# A minibinder against a DUF1462 family protein from Ignavibacteria

The binder covers a surface made of two loops, a strand edge and neighbouring helices, where nonpolar side chains lie among a few charged ones. This surface belongs to a DUF1462 family protein from Ignavibacteria. All structures and binding effects described here are inferred by computation, and none is measured.

Target sequence: MQSKIKLQIFGMPIAACDENKTWRAASNMVFRKITDKFGSIVECEYIELYSPESFSHSEVMKLLKENNEKPPYIFINNELVKSNGKLSERVIITEIEKVFLINTKGNT

Starting minibinder, 71 residues: MSPEELFEEYLRRVEELSGDGYAIKIFRRLYRYFKEADKKAKDPEEREEFIELYINAFESQLEEIKEAKSQ

Here is the predicted structure of the unmutated complex.
Amino acid sequence: MQSKIKLQIFGMPIAACDENKTWRAASNMVFRKITDKFGSIVECEYIELYSPESFSHSEVMKLLKENNEKPPYIFINNELVKSNGKLSERVIITEIEKVFLINTKGNT
Amino acid sequence: MSPEELFEEYLRRVEELSGDGYAIKIFRRLYRYFKEADKKAKDPEEREEFIELYINAFESQLEEIKEAKSQ
């Protein structure tokens, strides 16, 4: 089986104004674009920060405790690739393509 | 003041500040998450770390609400 690429976005529960303008909604729009381009080889997941699930990710707990890098946090294959600012599908696609390049060179 | 009393005060503050049912739901969810984390804390140091984390979460969300309303 080909290695799957795991894309995870960790976002704050938005308290402010509008449930339609949440990090979850923005992440889901990005995930649609990623799935359209890469299919099921990329598994996409949104995880709400401060949930019990988010604390099973030790690097996320460290990021929150240190408070130096602002969410949202974007992880590809368990490595932080981007934080803070708006979610850019172009940046995320580029990072995924880097993983494909590494995997291709690592094969026999 | 106990951590529970502190976080219940955050819930009251968001009700007064926002009046918005969505913001209240988010704060209630954060409080539930804190209670789950508190049960898992193995010692006072770990408990204090969780308290600090959730204080930061509540303060951050309150600031977002204040900024949104000042516009």
């Amino acid at each position: 089986m080909q290695s799957k690429i795991k894309l995870q976005i960790f976002g704050m529960p938005i308290a402010a104004c509008d449930e339609n303008k949440t990090w979850r909604a923005a992440s889901n729009m990005v995930f649609r674009k990623i799935t359209d381009k890469f299919g099921s080889i990329v598994e996409c997941e949104y995880i709400e920060l401060y949930s019990p699930e988010s604390f099973s990710h030790s690097e996320v707990m460290k990021l929150l405790k240190e408070n130096n890098e602002k969410p949202p946090y974007i992880f590809i294959n368990n490595e932080l690739v981007k934080s803070n600012g708006k979610l850019s599908e172009r940046v995320i696609i580029t990072e995924i393509e880097k993983v494909f390049l590494i995997n291709t060179k690592g094969n026999t | 003041m106990s951590p529970e009393e502190l976080f219940e005060e955050y819930l009251r503050r968001v009700e007064e500040l926002s009046g918005d049912g969505y913001a209240i739901k988010i704060f209630r969810r954060l409080y539930r998450y804190f209670k789950e984390a508190d049960k898992k804390a193995k010692d006072p140091e770990e408990r204090e770390e969780f308290i600090e984390l959730y204080i930061n979460a509540f303060e951050s969300q309150l600031e977002e609400i204040k900024e949104a309303k000042s516009q």

The binder meets the target with its second and third helices. Each round alters the template, meaning the best design up to that point, and is compared with it. Substitutions are always in the binder.

## Round 1

Ile65→Ala shortens a helix 3 side chain that rests against the target's loop residues Ala15 and Ala16. Bearing this substitution, the binder is predicted to bind less strongly. The alanine makes no lasting contact, and the binder's Ile26 and Gln61 also lose hold of Ala15. Isoleucine's bulk probably helps seat this loop.

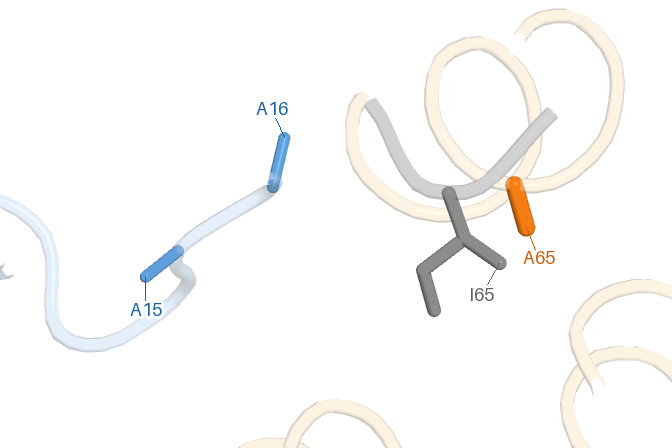
Ile65→Ala beside target Ala15 and Ala16, with the old side chain gray, the new one orange and target residues blue. Here and below, any dashes link polar atoms that lie close in one sampled model; the text follows the consensus of the predictions, so the two can differ.

## Round 2

Tyr33→Val replaces a helix 2 ring that hydrogen-bonds to target Glu48 and lies against Glu48, Tyr50, Ser51 and Pro52. Where this change is made, modelled affinity slips. The binder cannot be placed reliably, so its new contacts are unknown. Valine presumably offers too little reach, and it has no hydroxyl for the carboxylate.

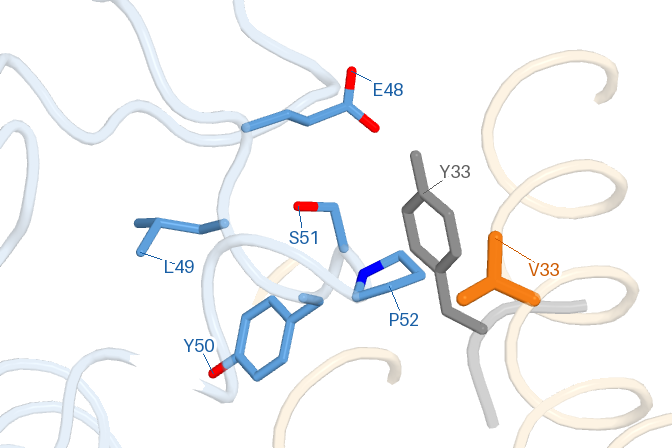
Tyr33→Val with target residues Glu48 to Pro52.

## Round 3

Arg29→Tyr + Tyr33→Met changes both helix 2 partners of target Glu48: the arginine forms a salt bridge with it and the tyrosine a hydrogen bond. Set against the template, the variant has worse computed binding.

The binder shifts. Its Tyr29 meets target Met12, Pro13 and Leu49, hydrogen-bonding to the Leu49 backbone, while its Met33 keeps only Tyr50 and Ser51. Contacts form with target Ile14 and Phe55, but others with Ala15 disappear. Losing both links to Glu48 may outweigh the gains, though the two substitutions cannot be separated.

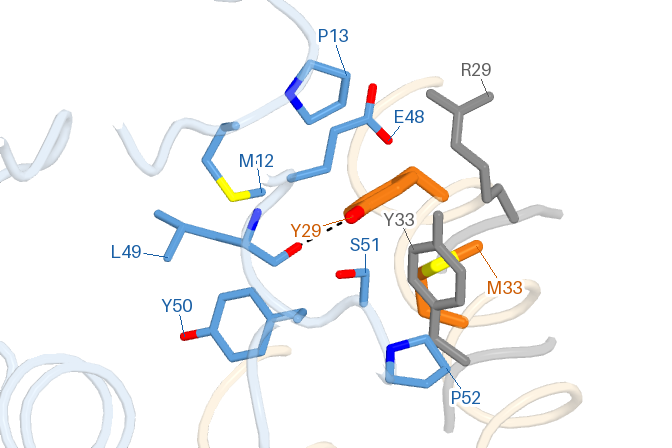
Arg29→Tyr + Tyr33→Met with target Met12, Pro13 and Glu48 to Pro52.

## Round 4

Tyr22→Ala + Tyr33→Asn removes two helix 2 rings, one touching target Glu19 and the other spanning Glu48 to Pro52. Given this pair, the model expects diminished binding. The binder's Ala22 still touches Glu19, but its Asn33 reaches only target Tyr50, and contacts with Ala15 and Met61 are lost elsewhere. Asparagine is polar but probably too short to replace tyrosine, although position 22 may share the cost.

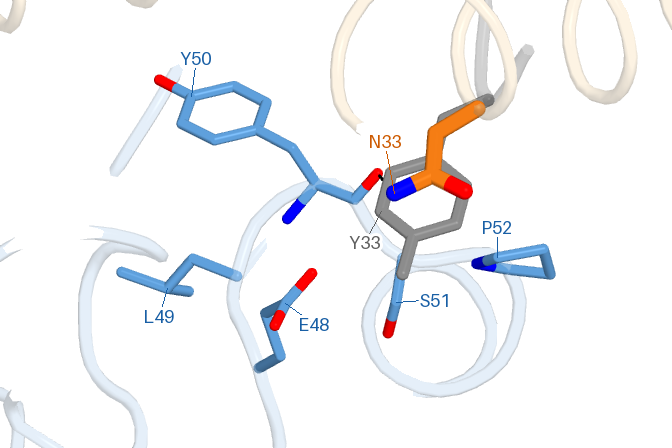
Tyr33→Asn with target residues Glu48 to Pro52.

## Round 5

Tyr22→Phe takes the hydroxyl off the ring next to target Glu19. Relative to the template, the variant is predicted to bind about the same. The phenylalanine lies along target Cys17, Asp18, Glu19 and Thr22, yet the wider contact brings no clear gain. The hydroxyl appears dispensable, and the template keeps tyrosine.

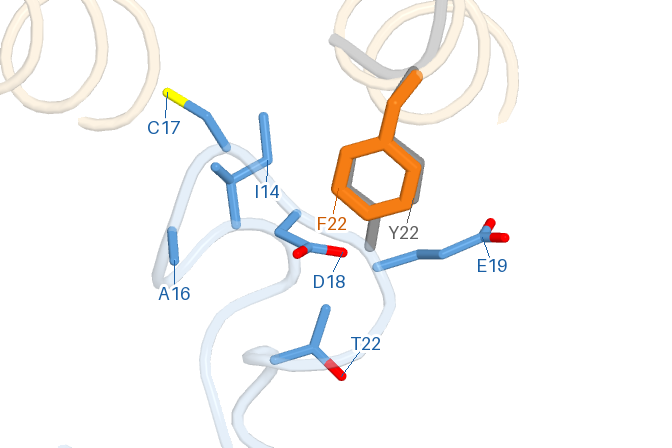
Tyr22→Phe near target Cys17, Asp18, Glu19 and Thr22.

## Round 6

Glu49→Gln + Leu53→Pro alters helix 3, where the glutamate pairs with target Lys65 and the leucine nestles against target Met61, Leu64 and Lys65. Bearing these substitutions, the binder is expected to bind far less strongly. No dependable model of the complex emerges. Glutamine gives up the charge, and proline both removes leucine's reach and tends to break helices, so either could contribute.

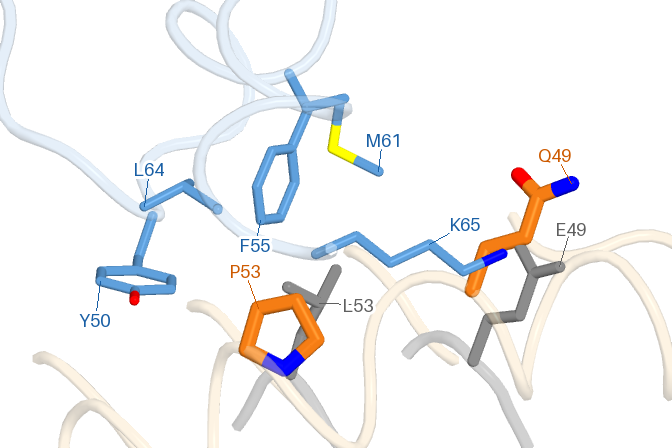
Glu49→Gln + Leu53→Pro near target Phe55, Met61, Leu64 and Lys65.

## Round 7

Tyr33→Ile puts an aliphatic side chain in place of the ring that bonds to target Glu48 and covers Tyr50 to Pro52. With this change, predicted affinity falls steeply. As with valine, the binder's placement is uncertain. Hydrophobicity alone seems unable to replace a long, flat side chain with a polar tip.

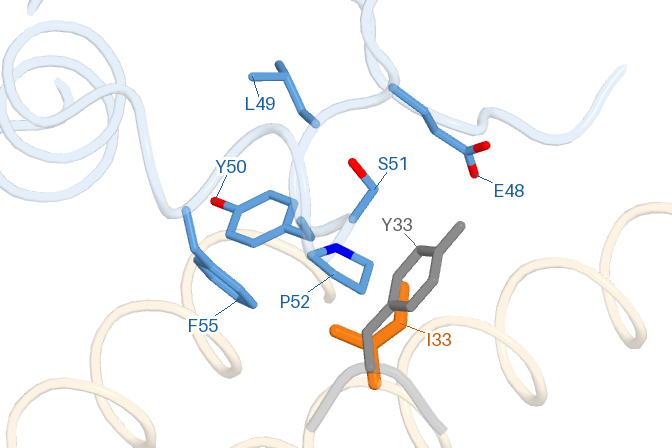
Tyr33→Ile with target Glu48 to Pro52 and Phe55.

## Round 8

Ile26→Met changes a helix 2 residue that sits against target Pro13 and Ala15. The variant's computed binding is judged roughly equivalent to the template's. Methionine only grazes target Ile14, and the binder's Gln61 loses its hold on Ala15. The contacts do not explain why these losses cost so little. Isoleucine stays.

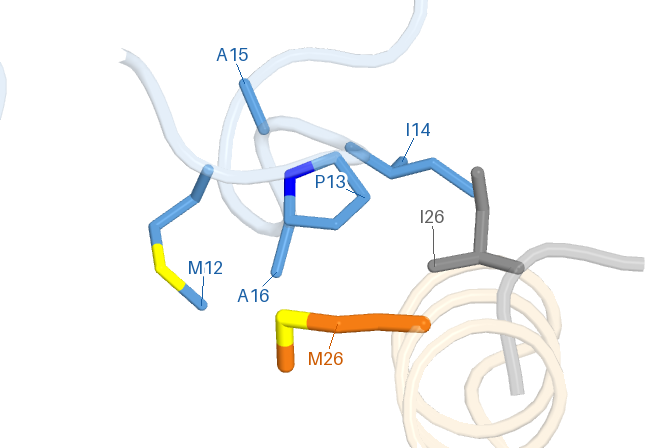
Ile26→Met beside the target loop from Met12 to Ala16.

## Round 9

Phe27→Met exchanges a helix 2 ring that touches target Ala15. Given this substitution, the model expects essentially unaltered binding. Methionine keeps the contact, and the binder's Ala23 joins it. A small methyl group on the target can probably be covered by either nonpolar shape. The template retains phenylalanine.

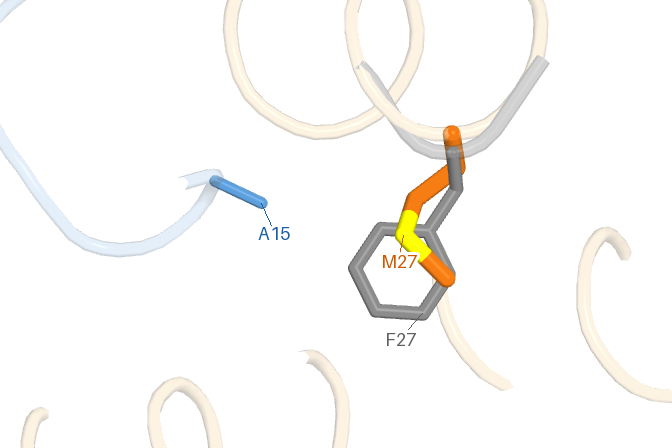
Phe27→Met next to target Ala15.

## Round 10

Glu64→Gln neutralises a helix 3 residue that just brushes target Ala16. Relative to the template, the variant is predicted to bind better. Glutamine only skims target Ile14 and Ala16, while the binder's Leu30 gains target Met12 and its Gln61 loses some contact with Ala15.

These small shifts do not clearly explain the gain. Removing a negative charge may suit a loop that also carries the target's Asp18 and Glu19. Gln64 enters the template.

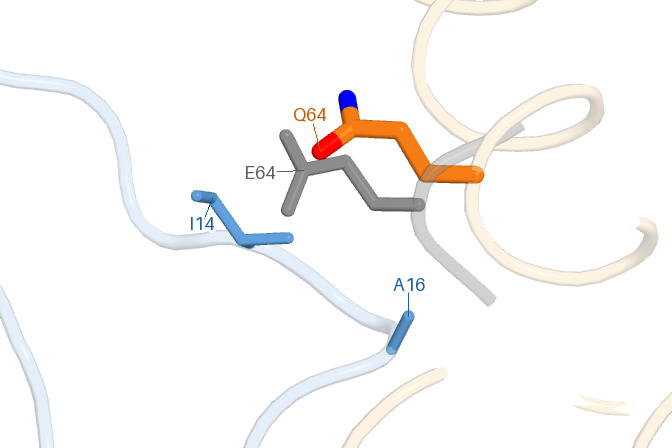
Glu64→Gln near target Ile14 and Ala16.

## Round 11

Ala37→Met + Lys40→Arg changes two helix 2 positions. The alanine has no persistent target contact, and the lysine lightly touches target Pro52. Bearing both substitutions, the binder is modelled to bind more strongly.

The binder's Met37 reaches target Pro52 and Phe55, while its Arg40 remains marginal. Elsewhere, contacts form with target Cys17 and Ala15, the one with Met12 is lost, and Glu48 is less closely covered. Methionine filling space over a nonpolar patch is a plausible reason, but neither substitution is tested alone. Both are carried forward.

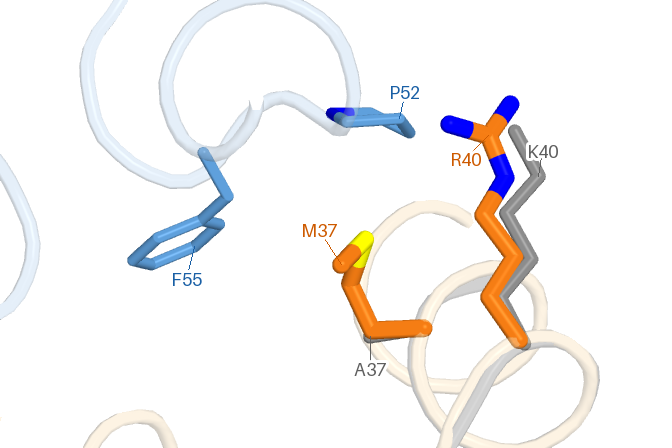
Ala37→Met + Lys40→Arg near target Pro52 and Phe55.

## Round 12

Phe50→Tyr adds a hydroxyl to a helix 3 ring lying against target Phe55 and Met61. Where this change is made, predicted affinity is more or less preserved. Tyrosine keeps both partners, suggesting that the ring does the work and the hydroxyl is simply tolerated. Phenylalanine remains in the template.

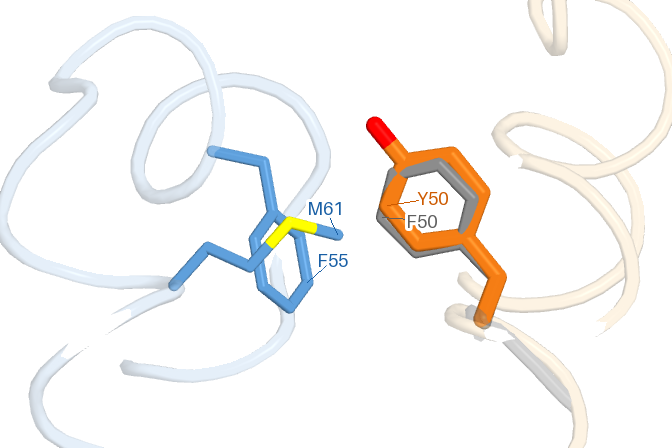
Phe50→Tyr against target Phe55 and Met61.

## Round 13

Arg29→Asn + Leu53→Ser shortens the arginine paired with target Glu48 and the leucine that now touches target Phe55, Met61, Leu64 and Lys65. The variant's computed binding is judged far worse than the template's. The binder's Asn29 makes no stable contact, its Ser53 keeps only Phe55, and its Phe50 loses target Met61. The lost salt bridge and the vacated hydrophobic patch may both matter.

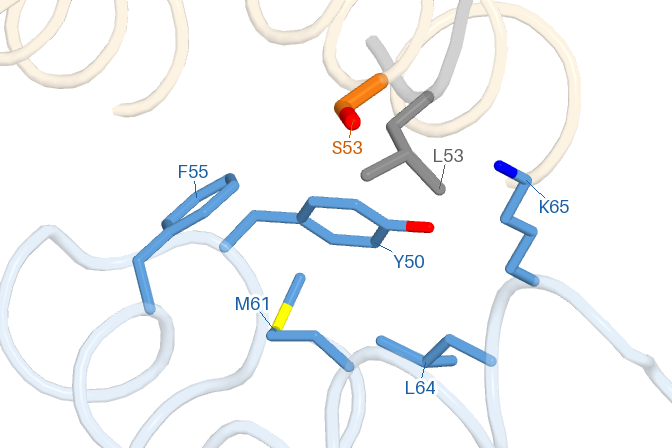
Leu53→Ser near target Phe55, Met61, Leu64 and Lys65.

## Round 14

Tyr22→Trp + Tyr54→Val enlarges the ring beside target Cys17 to Glu19 and removes a helix 3 ring that contacts target Tyr50 and Phe55 and hydrogen-bonds to the Tyr50 backbone. Given these substitutions, the model expects greatly diminished binding.

The tryptophan hydrogen-bonds to the backbone of target Ile14 and Cys17 and touches Ala15, Asp18, Glu19 and Thr22. The valine loses steady contact with the target. The loss of Tyr54 is the likelier cause, though it is not isolated.

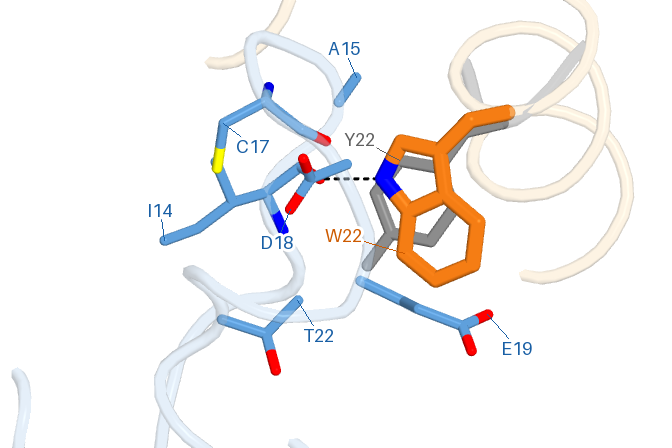
Tyr22→Trp among target Ile14, Ala15, Cys17, Asp18, Glu19 and Thr22.

## Round 15

Leu53→Arg places a charge where leucine meets target Phe55, Met61, Leu64 and Lys65. Relative to the template, the variant is predicted to bind far worse. Arginine keeps only Phe55, and at the distant loop several binder contacts move off target Ala15 and Cys17 as others form with Ile14. A positive side chain probably suits neither the greasy patch nor the target's Lys65. The proline and serine variants also fit a need for nonpolar bulk here.

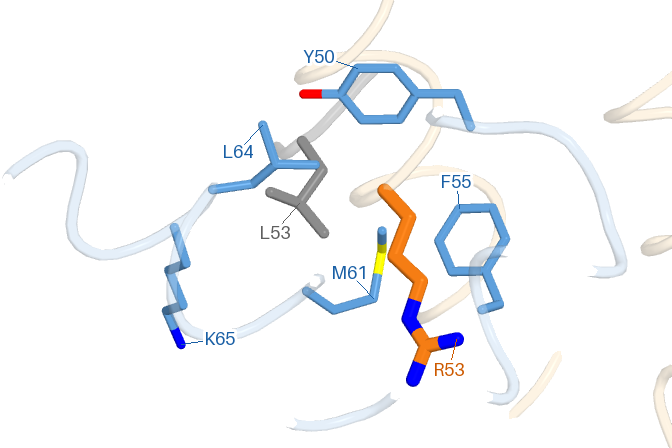
Leu53→Arg near target Phe55, Met61, Leu64 and Lys65.

## Round 16

Tyr33→Thr + Tyr54→Lys replaces both tyrosines that touch target Tyr50, the first hydrogen-bonded to Glu48 and the second to the Tyr50 backbone. Bearing this pair, the binder is expected to bind much less strongly. The model finds no trustworthy arrangement of the complex. Threonine's hydroxyl probably falls short and lysine offers no ring, but their separate effects are unknown.

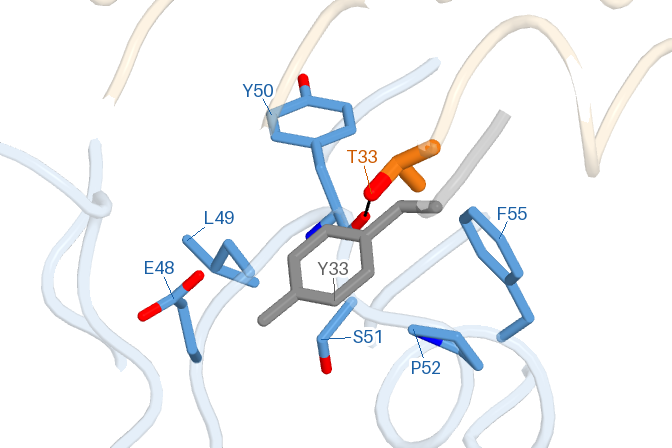
Tyr33→Thr with target Glu48 to Pro52 and Phe55.

## The final design

The best design comes from round 11 and carries Ala37→Met + Lys40→Arg + Glu64→Gln. It is predicted to bind far better than the starting design, and its interface is modelled with confidence.

Final sequence: MSPEELFEEYLRRVEELSGDGYAIKIFRRLYRYFKEMDKRAKDPEEREEFIELYINAFESQLEQIKEAKSQ

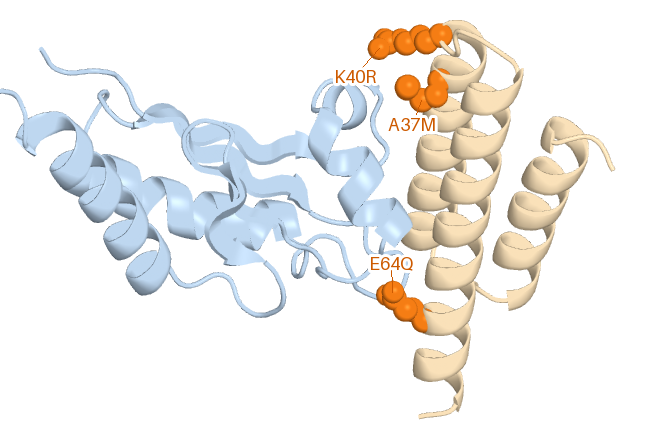
The whole final complex, with the target pale blue, the binder pale orange and side chains that differ from the start as orange spheres.

## What this target wants

The predictions favor tyrosine at binder position 33, bonded to target Glu48 and covering Tyr50 to Pro52, and leucine at 53 against the target's Phe55, Met61 and Leu64. They also favor the binder's Tyr54 and its salt bridges, Arg29 to target Glu48 and Glu49 to target Lys65, although these are only changed in pairs.

Along the target's Ala15 loop, they favor isoleucine over alanine at binder position 65 and glutamine over glutamate at 64. Met37, reaching target Pro52 and Phe55, is favored together with Arg40. Binder positions 22 and 50 accept phenylalanine or tyrosine, and 26 and 27 accept methionine.

The changes to avoid, by these predictions, are short or aliphatic replacements for the binder's Tyr33, loss of the ring at 54, and charged, small polar or helix-breaking residues at 53. Extra contacts around the target's Ile14 loop do not appear to repay such losses.